Substitutions in a minibinder against a phosphohistidine phosphatase

The target was phosphohistidine phosphatase from Dyadobacter.

Target sequence: MKKTLILVRHATAEDQTFRTRDFDRNLNNKGLAEAELMGKWLADSNVRPDIFISSPASRAFKTAEIFAKQLGVNVASINSRADIYDGGPRAYLTSVNAVSEDFSTLILFGHNPDITYFAEYLSGSNIGSMKKSGIAFIEFKEQKWEEISAKTGDLILYKTPKQVGGIE

Starting binder sequence: GKELIKELKKELEELINEIEEIKKQPKSPEGEELIALNKYGAKEKQDVLEDLAQDPDLKPEADEVEDEADEKLKKL

Here is the predicted structure of the unmutated complex.
Amino acid sequence: MKKTLILVRHATAEDQTFRTRDFDRNLNNKGLAEAELMGKWLADSNVRPDIFISSPASRAFKTAEIFAKQLGVNVASINSRADIYDGGPRAYLTSVNAVSEDFSTLILFGHNPDITYFAEYLSGSNIGSMKKSGIAFIEFKEQKWEEISAKTGDLILYKTPKQVGGIE
Amino acid sequence: GKELIKELKKELEELINEIEEIKKQPKSPEGEELIALNKYGAKEKQDVLEDLAQDPDLKPEADEVEDEADEKLKKL
Repeated sequence: MKKTLILVRHATAEDQTFRTRDFDRNLNNKGLAEAELMGKWLADSNVRPDIFISSPASRAFKTAEIFAKQLGVNVASINSRADIYDGGPRAYLTSVNAVSEDFSTLILFGHNPDITYFAEYLSGSNIGSMKKSGIAFIEFKEQKWEEISAKTGDLILYKTPKQVGGIE
Repeated sequence: GKELIKELKKELEELINEIEEIKKQPKSPEGEELIALNKYGAKEKQDVLEDLAQDPDLKPEADEVEDEADEKLKKL
């Protein structure tokens, strides 16, 4: 059975200040527009994620919430995984490997540089650097989630806010 | 601001040059790991450039440096 992994880098956040922890930085107005644009674009597609995983950092989780609303998915169903915030690329692989075989399409919201590294690790394709609110689609043929590893997937699409609606 | 952009440009050029040099050698697992580490470091610098580009005064320079590096990295 084909598996689809959708990787989303969180949208643009406010700069960190000494009064705000990095974990708590919120999306700025540009980031809200980016997430709304890209979430709507995804909702207009034929791909429907059936499991959501997100870093708990405010900027990533808010991006996930905006996507979920556009897709008609209950925000309470988003799985928050702390190690996506600070566990490096291995945490992404661990999260993917733990997905139940009942699901076929995972969307995962995370952070650069780890999320780009992970996309390139899985696909063997070069992306450069994923843009904020950028979306990478990776397909895995006849593999269980637990078997997903280096170069087992195909990068079939990468989209950015600039490509979809001109947001720089 | 602008001085940081110049520093990031130099660092990106160094990382890209290192990848290019490794690719001149026969393909090996050790070489591929070093390439991945340099690409990871380059993506960290590109992330900083993206944050700097939120400032309108810095955006043209930050975007130029990031775009140039991205074009090279896509080929590597």

All structures and outcomes here were computed predictions, untested by experiment.

1. With the starting design as the parent, the first mutant changed glycine 41 to leucine and aspartate 47 to glutamate, both in helix 2. Their contacts were unknown, since the parent could not be placed reliably on the target. Given these substitutions, the mutant was expected to fall short of the parent in binding. Its placement was also uncertain, so no contact explained the decline.

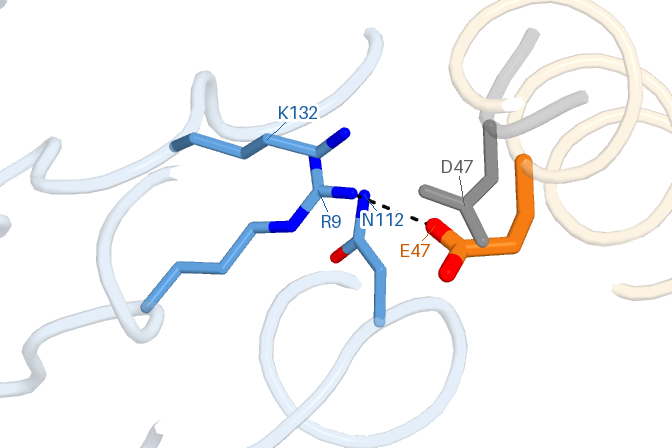
Aspartate 47 to glutamate, with the old side chain in gray, the new one in orange and target Arg9, Asn112 and Lys132 in blue. Dashes in these pictures mark polar contacts in a single prediction; the text follows the consensus of the predictions, so the two can differ.

2. In helix 3, leucine 73 to isoleucine moved the branch point of a side chain with no known partners. Here is what this did to the binder: it lowered predicted affinity. There was still no dependable binding arrangement to suggest why.

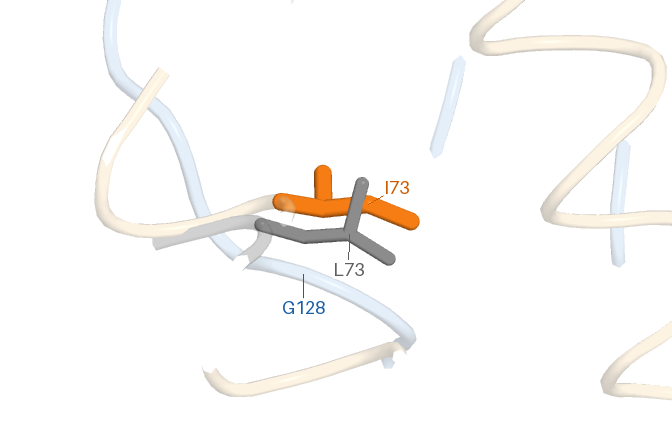
Leucine 73 to isoleucine, with target Gly128.

3. Glutamate 44 to alanine removed a charge from helix 2, where contacts remained undefined. If this substitution was made, binding was predicted to be poorer. The complex stayed unresolved, and the starting design remained the parent.

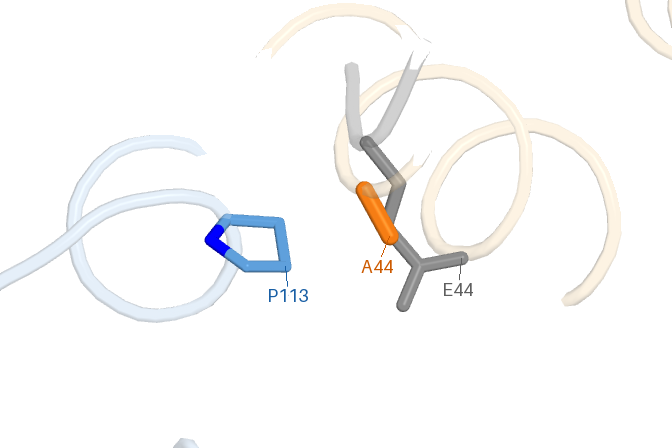
Glutamate 44 to alanine, with target Pro113.

4. Lysine 43 to tryptophan put an aromatic ring in helix 2, replacing a charged residue with no established contacts. Relative to the parent, the substitution seemed to strongly favor complex formation in the model. The binder now had a well-defined position, with its Trp43 resting against target Pro113, Thr116, Tyr117, Glu120 and Ser129. This mostly helical patch probably offered nonpolar surface that a ring could cover without burying a charge. The mutant became the parent.

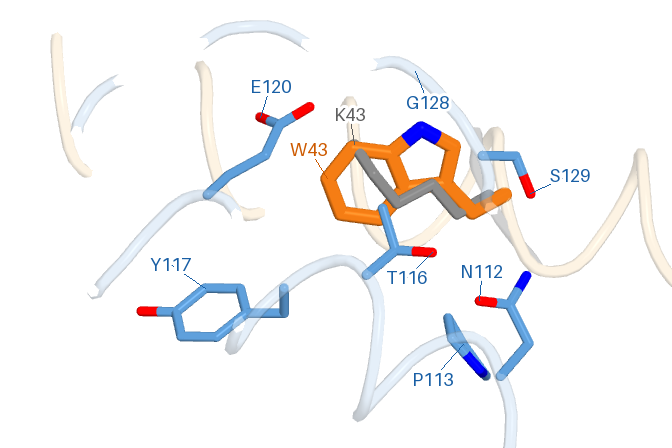
Lysine 43 to tryptophan, with target residues including Pro113, Thr116, Tyr117, Glu120 and Ser129.

5. Aspartate 51 to arginine reversed a helix 2 charge that had formed a salt bridge with target Lys132. Given this substitution, the mutant was expected to bind far less well than the parent. The new arginine paired with target Asp15 but lay near the positive target Arg25, while binder Asp47 lost its hydrogen bond and packing with target Asn112. Repulsion and lost contacts apparently outweighed the new pairing.

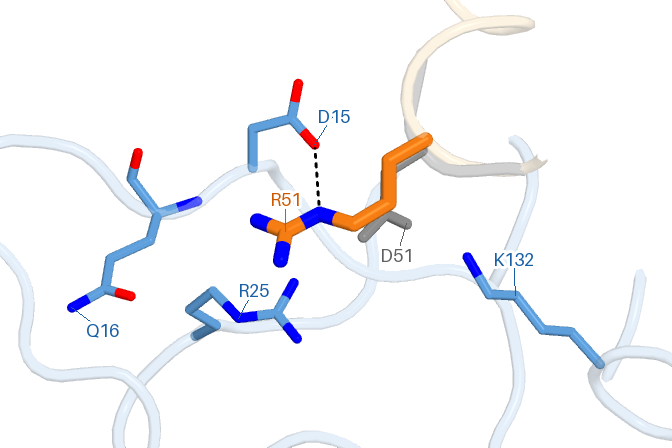
Aspartate 51 to arginine, with target Asp15, Gln16, Arg25 and Lys132.

6. This mutant combined tryptophan 43 to valine with aspartate 47 to glutamate. The tryptophan had covered the patch around target Thr116, while the aspartate had formed a salt bridge with target Arg9 and both touched and hydrogen-bonded to target Asn112. Here is what the pair did: it raised predicted affinity. Binder Val43 nestled against target Asn112, Pro113, Thr116 and Ser129, and binder Glu47 kept the salt bridge and packing without the hydrogen bond. Binder Gln46 also reached target Ser129, and binder Asp70 engaged target Ser129 and Lys131. The smaller valine may have let the helices settle closer, though this mutant alone could not separate the substitutions. Both were carried into the new parent.

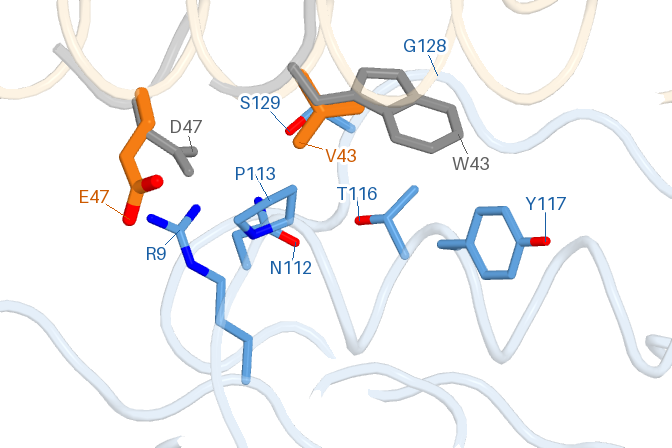
Tryptophan 43 to valine and aspartate 47 to glutamate, with target residues including Arg9, Asn112, Pro113, Thr116 and Ser129.

7. Glutamate 7 to glutamine, in helix 1, accompanied glutamate 47 to aspartate. The former site had no lasting target contact, and the latter had met target Arg9 and Asn112. If both substitutions were made, binding was predicted to be comparable. Binder Asp47 kept those contacts and recovered the hydrogen bond to target Asn112, suggesting that either acid suited this position. The parent was retained.

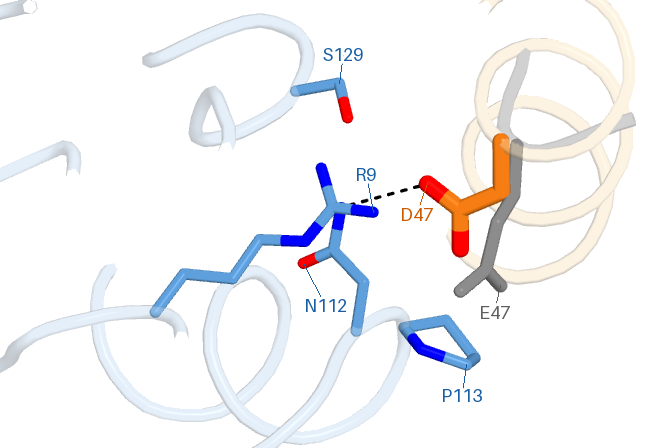
Glutamate 47 to aspartate, with target Arg9, Asn112, Pro113 and Ser129.

8. Glutamate 13 to aspartate shortened a helix 1 side chain that had no consistent partner on the target. Relative to the parent, this seemed to leave modelled complex formation unaffected. The aspartate found no partner either, probably explaining the indifference, and was not kept.

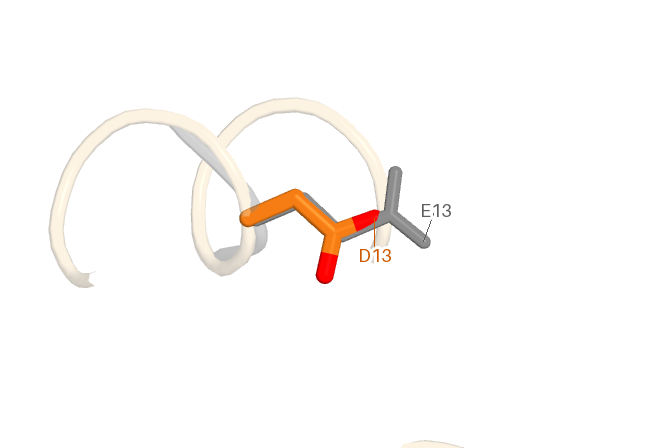
Glutamate 13 to aspartate, with no target residue near enough to draw.

9. Alanine 36 to lysine and glutamate 50 to aspartate both altered helix 2. The alanine had grazed target Tyr117, and the glutamate had formed a salt bridge with target Arg9. Given these substitutions, the mutant was expected to fall far short of the parent in binding. It could no longer be positioned reliably. The lysine may have crowded the target, or the shorter acid may have missed the arginine, but neither was tried alone.

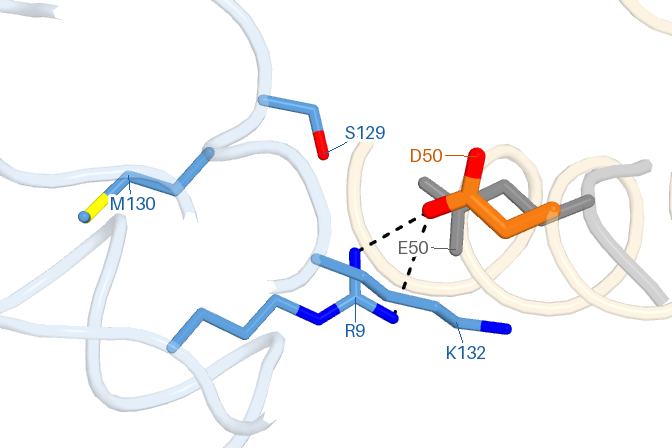
Glutamate 50 to aspartate, with target Arg9, Ser129, Met130 and Lys132.

10. Glutamate 44 to alanine was tried in the current parent, where the glutamate lay against target Pro113. Here is what it did to this binder: it lowered computed affinity. The alanine still touched the proline, and the backbone of binder Leu76 gained a hydrogen bond to target Asn126, but binder Gln46 lost its packing against target Ser129. The longer side chain may have helped seat helix 2.

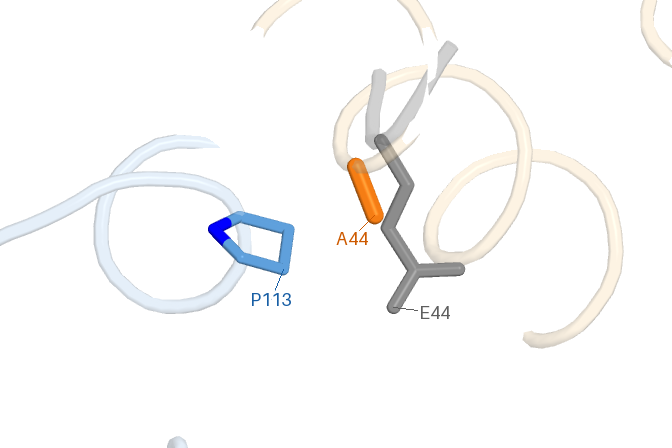
Glutamate 44 to alanine, with target Pro113.

11. Glutamate 50 to arginine replaced an acid paired with Arg9, on a target strand. If this substitution was made, binding was predicted to be far poorer. No trustworthy arrangement of the complex emerged. Turning an attraction into repulsion between arginines was the likely cause.

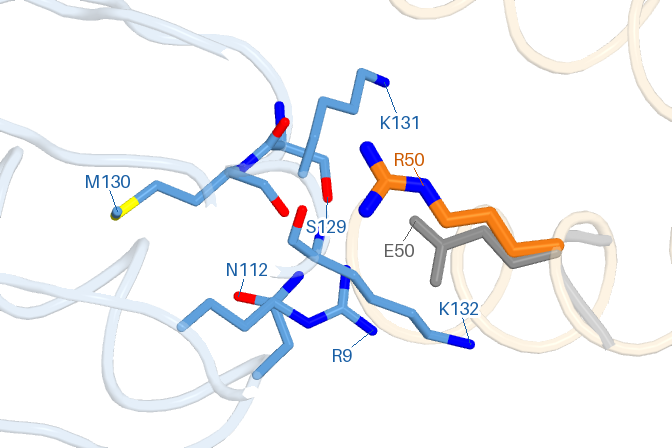
Glutamate 50 to arginine, with the mutant overlaid on the parent's pose and target residues including Arg9, Asn112, Lys131 and Lys132.

12. Glutamine 54 to threonine in helix 2 came with aspartate 70 to lysine in helix 3. The glutamine had hydrogen-bonded to target Asp15, while the aspartate had hydrogen-bonded to the backbone of target Ser129 and paired with target Lys131. Relative to the parent, the substitutions seemed to strongly disfavor modelled complex formation. The binder's position became uncertain. Lysine facing lysine was a plausible cause, although the shorter threonine, less suited to helices, could have contributed.

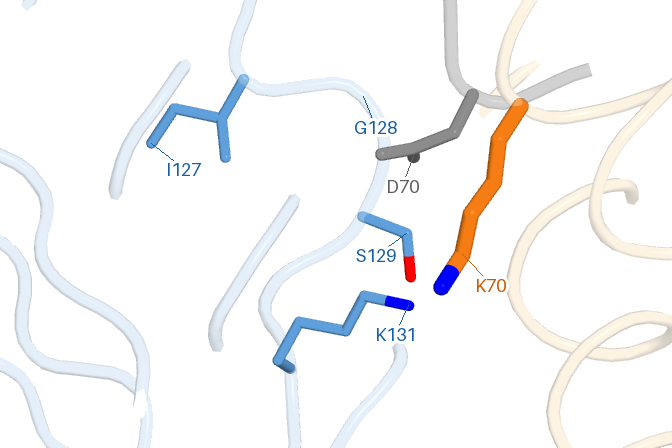
Aspartate 70 to lysine, with target Ile127, Gly128, Ser129 and Lys131.

13. Tyrosine 40 to histidine and glutamine 46 to aspartate were combined in helix 2. The tyrosine had lain across target Pro113, Asp114 and Tyr117, hydrogen-bonding to that aspartate, and the glutamine had touched target Ser129. Given both substitutions, the mutant was expected to bind much more weakly than the parent. Binder His40 retained only the proline contact, whereas binder Asp46 added a hydrogen bond to target Ser129 and a salt bridge to target Lys131. Elsewhere, binder Glu50 met target Lys132, and binder Asp63 approached the like-charged target Glu168. Losing the tyrosine's broad ring and hydroxyl may have outweighed the gains, though its effect was not isolated.

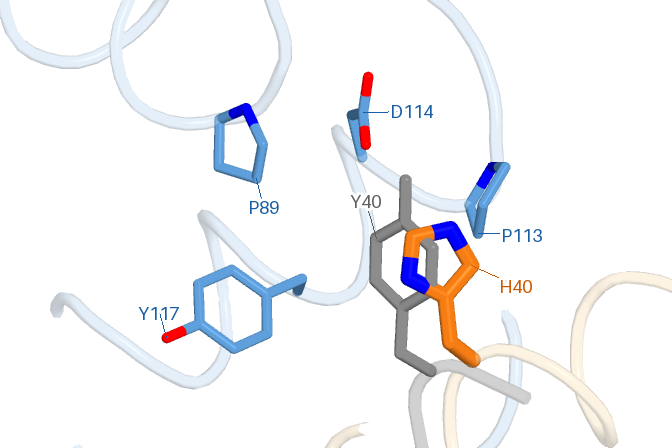
Tyrosine 40 to histidine, with target Pro89, Pro113, Asp114 and Tyr117.

14. Lysine 39 to asparagine replaced a helix 2 residue that had formed a salt bridge with target Glu120 and a hydrogen bond with target Asn126. Here is what this did: it reduced predicted affinity. The asparagine only brushed the glutamate, presumably lacking the reach and charge to maintain those interactions.

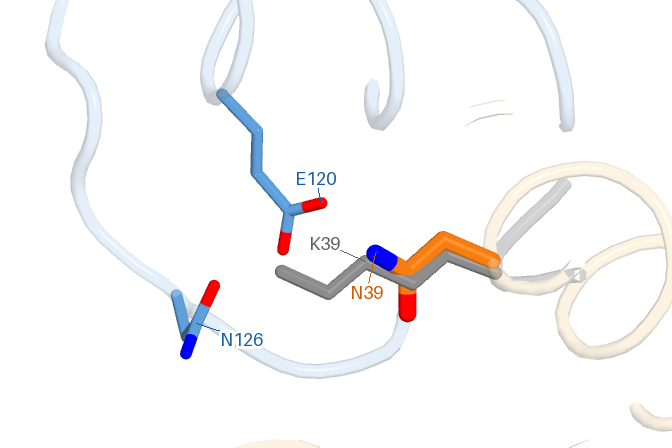
Lysine 39 to asparagine, with target Glu120 and Asn126.

15. Glutamine 46 to alanine was paired with leucine 73 to glutamate. The glutamine had rested on target Ser129, and the leucine had skimmed target Asn126 and Gly128. If both substitutions were made, binding was expected to be poorer. Binder Ala46 scarcely reached the serine, while binder Glu73 settled against the glycine and binder Ala36 against target Tyr117. Like charges also drew close: binder Lys27 to target Lys151, and binder Asp63 to target Glu168. Repulsion or thinner packing at the serine could have been responsible.

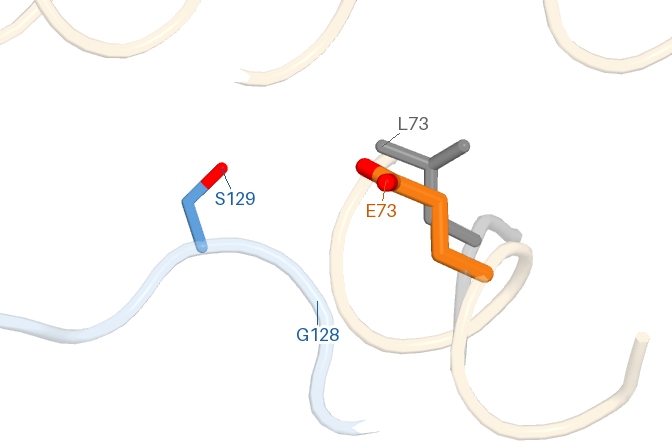
Leucine 73 to glutamate, with target Gly128 and Ser129.

16. Glutamate 7 to glutamine was made alone, at a site without persistent target contacts. Relative to the parent, it seemed to leave predicted complex formation unaffected. The glutamine also stayed unengaged and was not kept. Read alongside mutant 7, this implied that the choice of acid at binder position 47 mattered little, and that valine probably drove the gain in mutant 6.

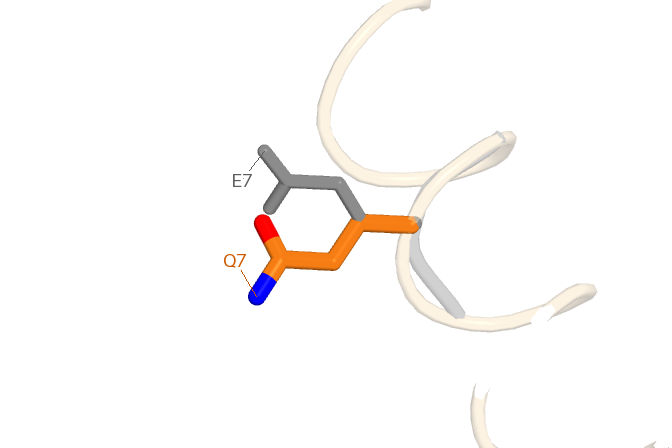
Glutamate 7 to glutamine, with no target residue near enough to draw.

17. Leucine 4 to glutamate put a charge at a helix 1 site that had no stable contact with the target. Given this substitution, the mutant was expected to roughly equal the parent in binding. The glutamate gained no partner, and binder Gln46 lost its packing against target Ser129, suggesting that this contact was dispensable and could not alone explain mutants 10 and 15. The parent stayed unchanged.

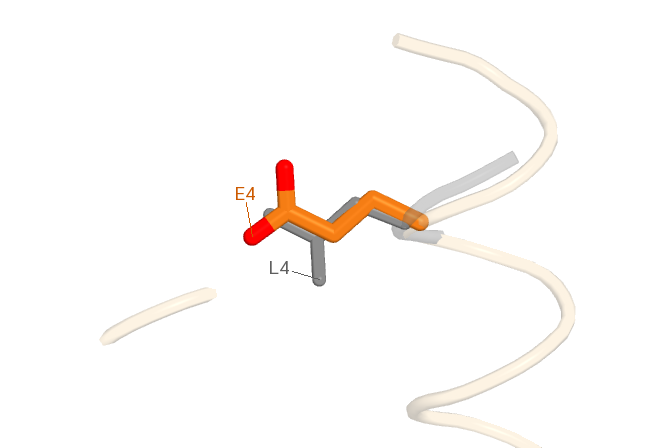
Leucine 4 to glutamate, with no target residue near enough to draw.

18. Glutamine 54 to glutamate gave a negative charge to the side chain that had hydrogen-bonded to target Asp15. Here is what this did: it left predicted affinity about the same. The glutamate formed a salt bridge with target Lys30 instead, apparently an even trade, and was not carried forward.

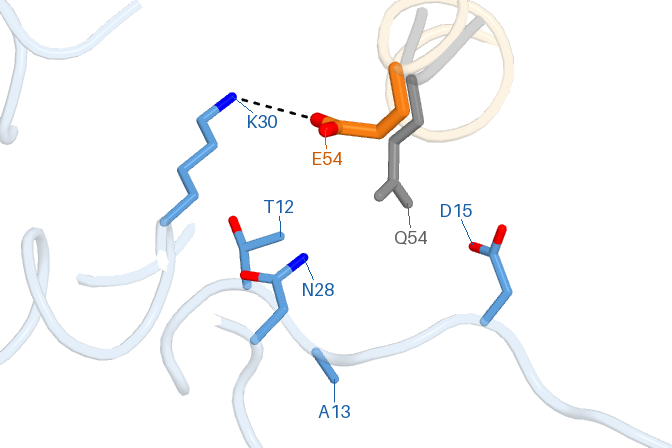
Glutamine 54 to glutamate, with target Thr12, Ala13, Asp15, Asn28 and Lys30.

The best design overall was mutant 6, which differed from the start by lysine 43 to valine and aspartate 47 to glutamate. It had a confidently modelled interface and was predicted to bind far better than the starting design.

Final binder sequence: GKELIKELKKELEELINEIEEIKKQPKSPEGEELIALNKYGAVEKQEVLEDLAQDPDLKPEADEVEDEADEKLKKL

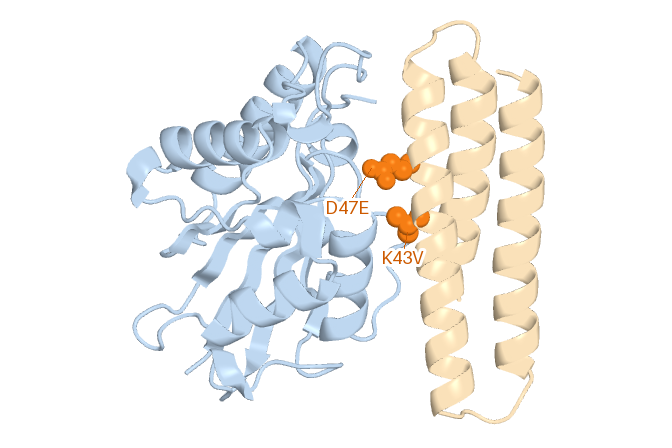
The whole final complex, with the target in pale blue, the binder in pale orange and the changed binder side chains, Val43 and Glu47, as orange spheres.

The predictions favored an interface carried by helix 2 and centered on a hydrophobic residue at binder position 43, facing target Pro113 and Thr116. Tryptophan did far better there than lysine, and compact valine appeared better still. Beside it, they favored keeping binder Tyr40 for aromatic packing and a hydrogen bond to target Asp114, and glutamate over alanine at binder position 44.

Around that center, the modelled interface relied on complementary charges: binder Lys39 for target Glu120, either acid at binder position 47 and glutamate at 50 for target Arg9, and binder Asp51 for target Lys132. From helix 3, binder Glu66 and Asp70 paired with target Lys131, while binder Lys74 lay against target Ile127. Binder position 54 accepted glutamine or glutamate, and the helix 1 substitutions made little difference. The predictions argued against shortening binder Lys39 or Tyr40, and especially against positive side chains at binder positions 50, 51 and probably 70, which faced the target's own positive charges.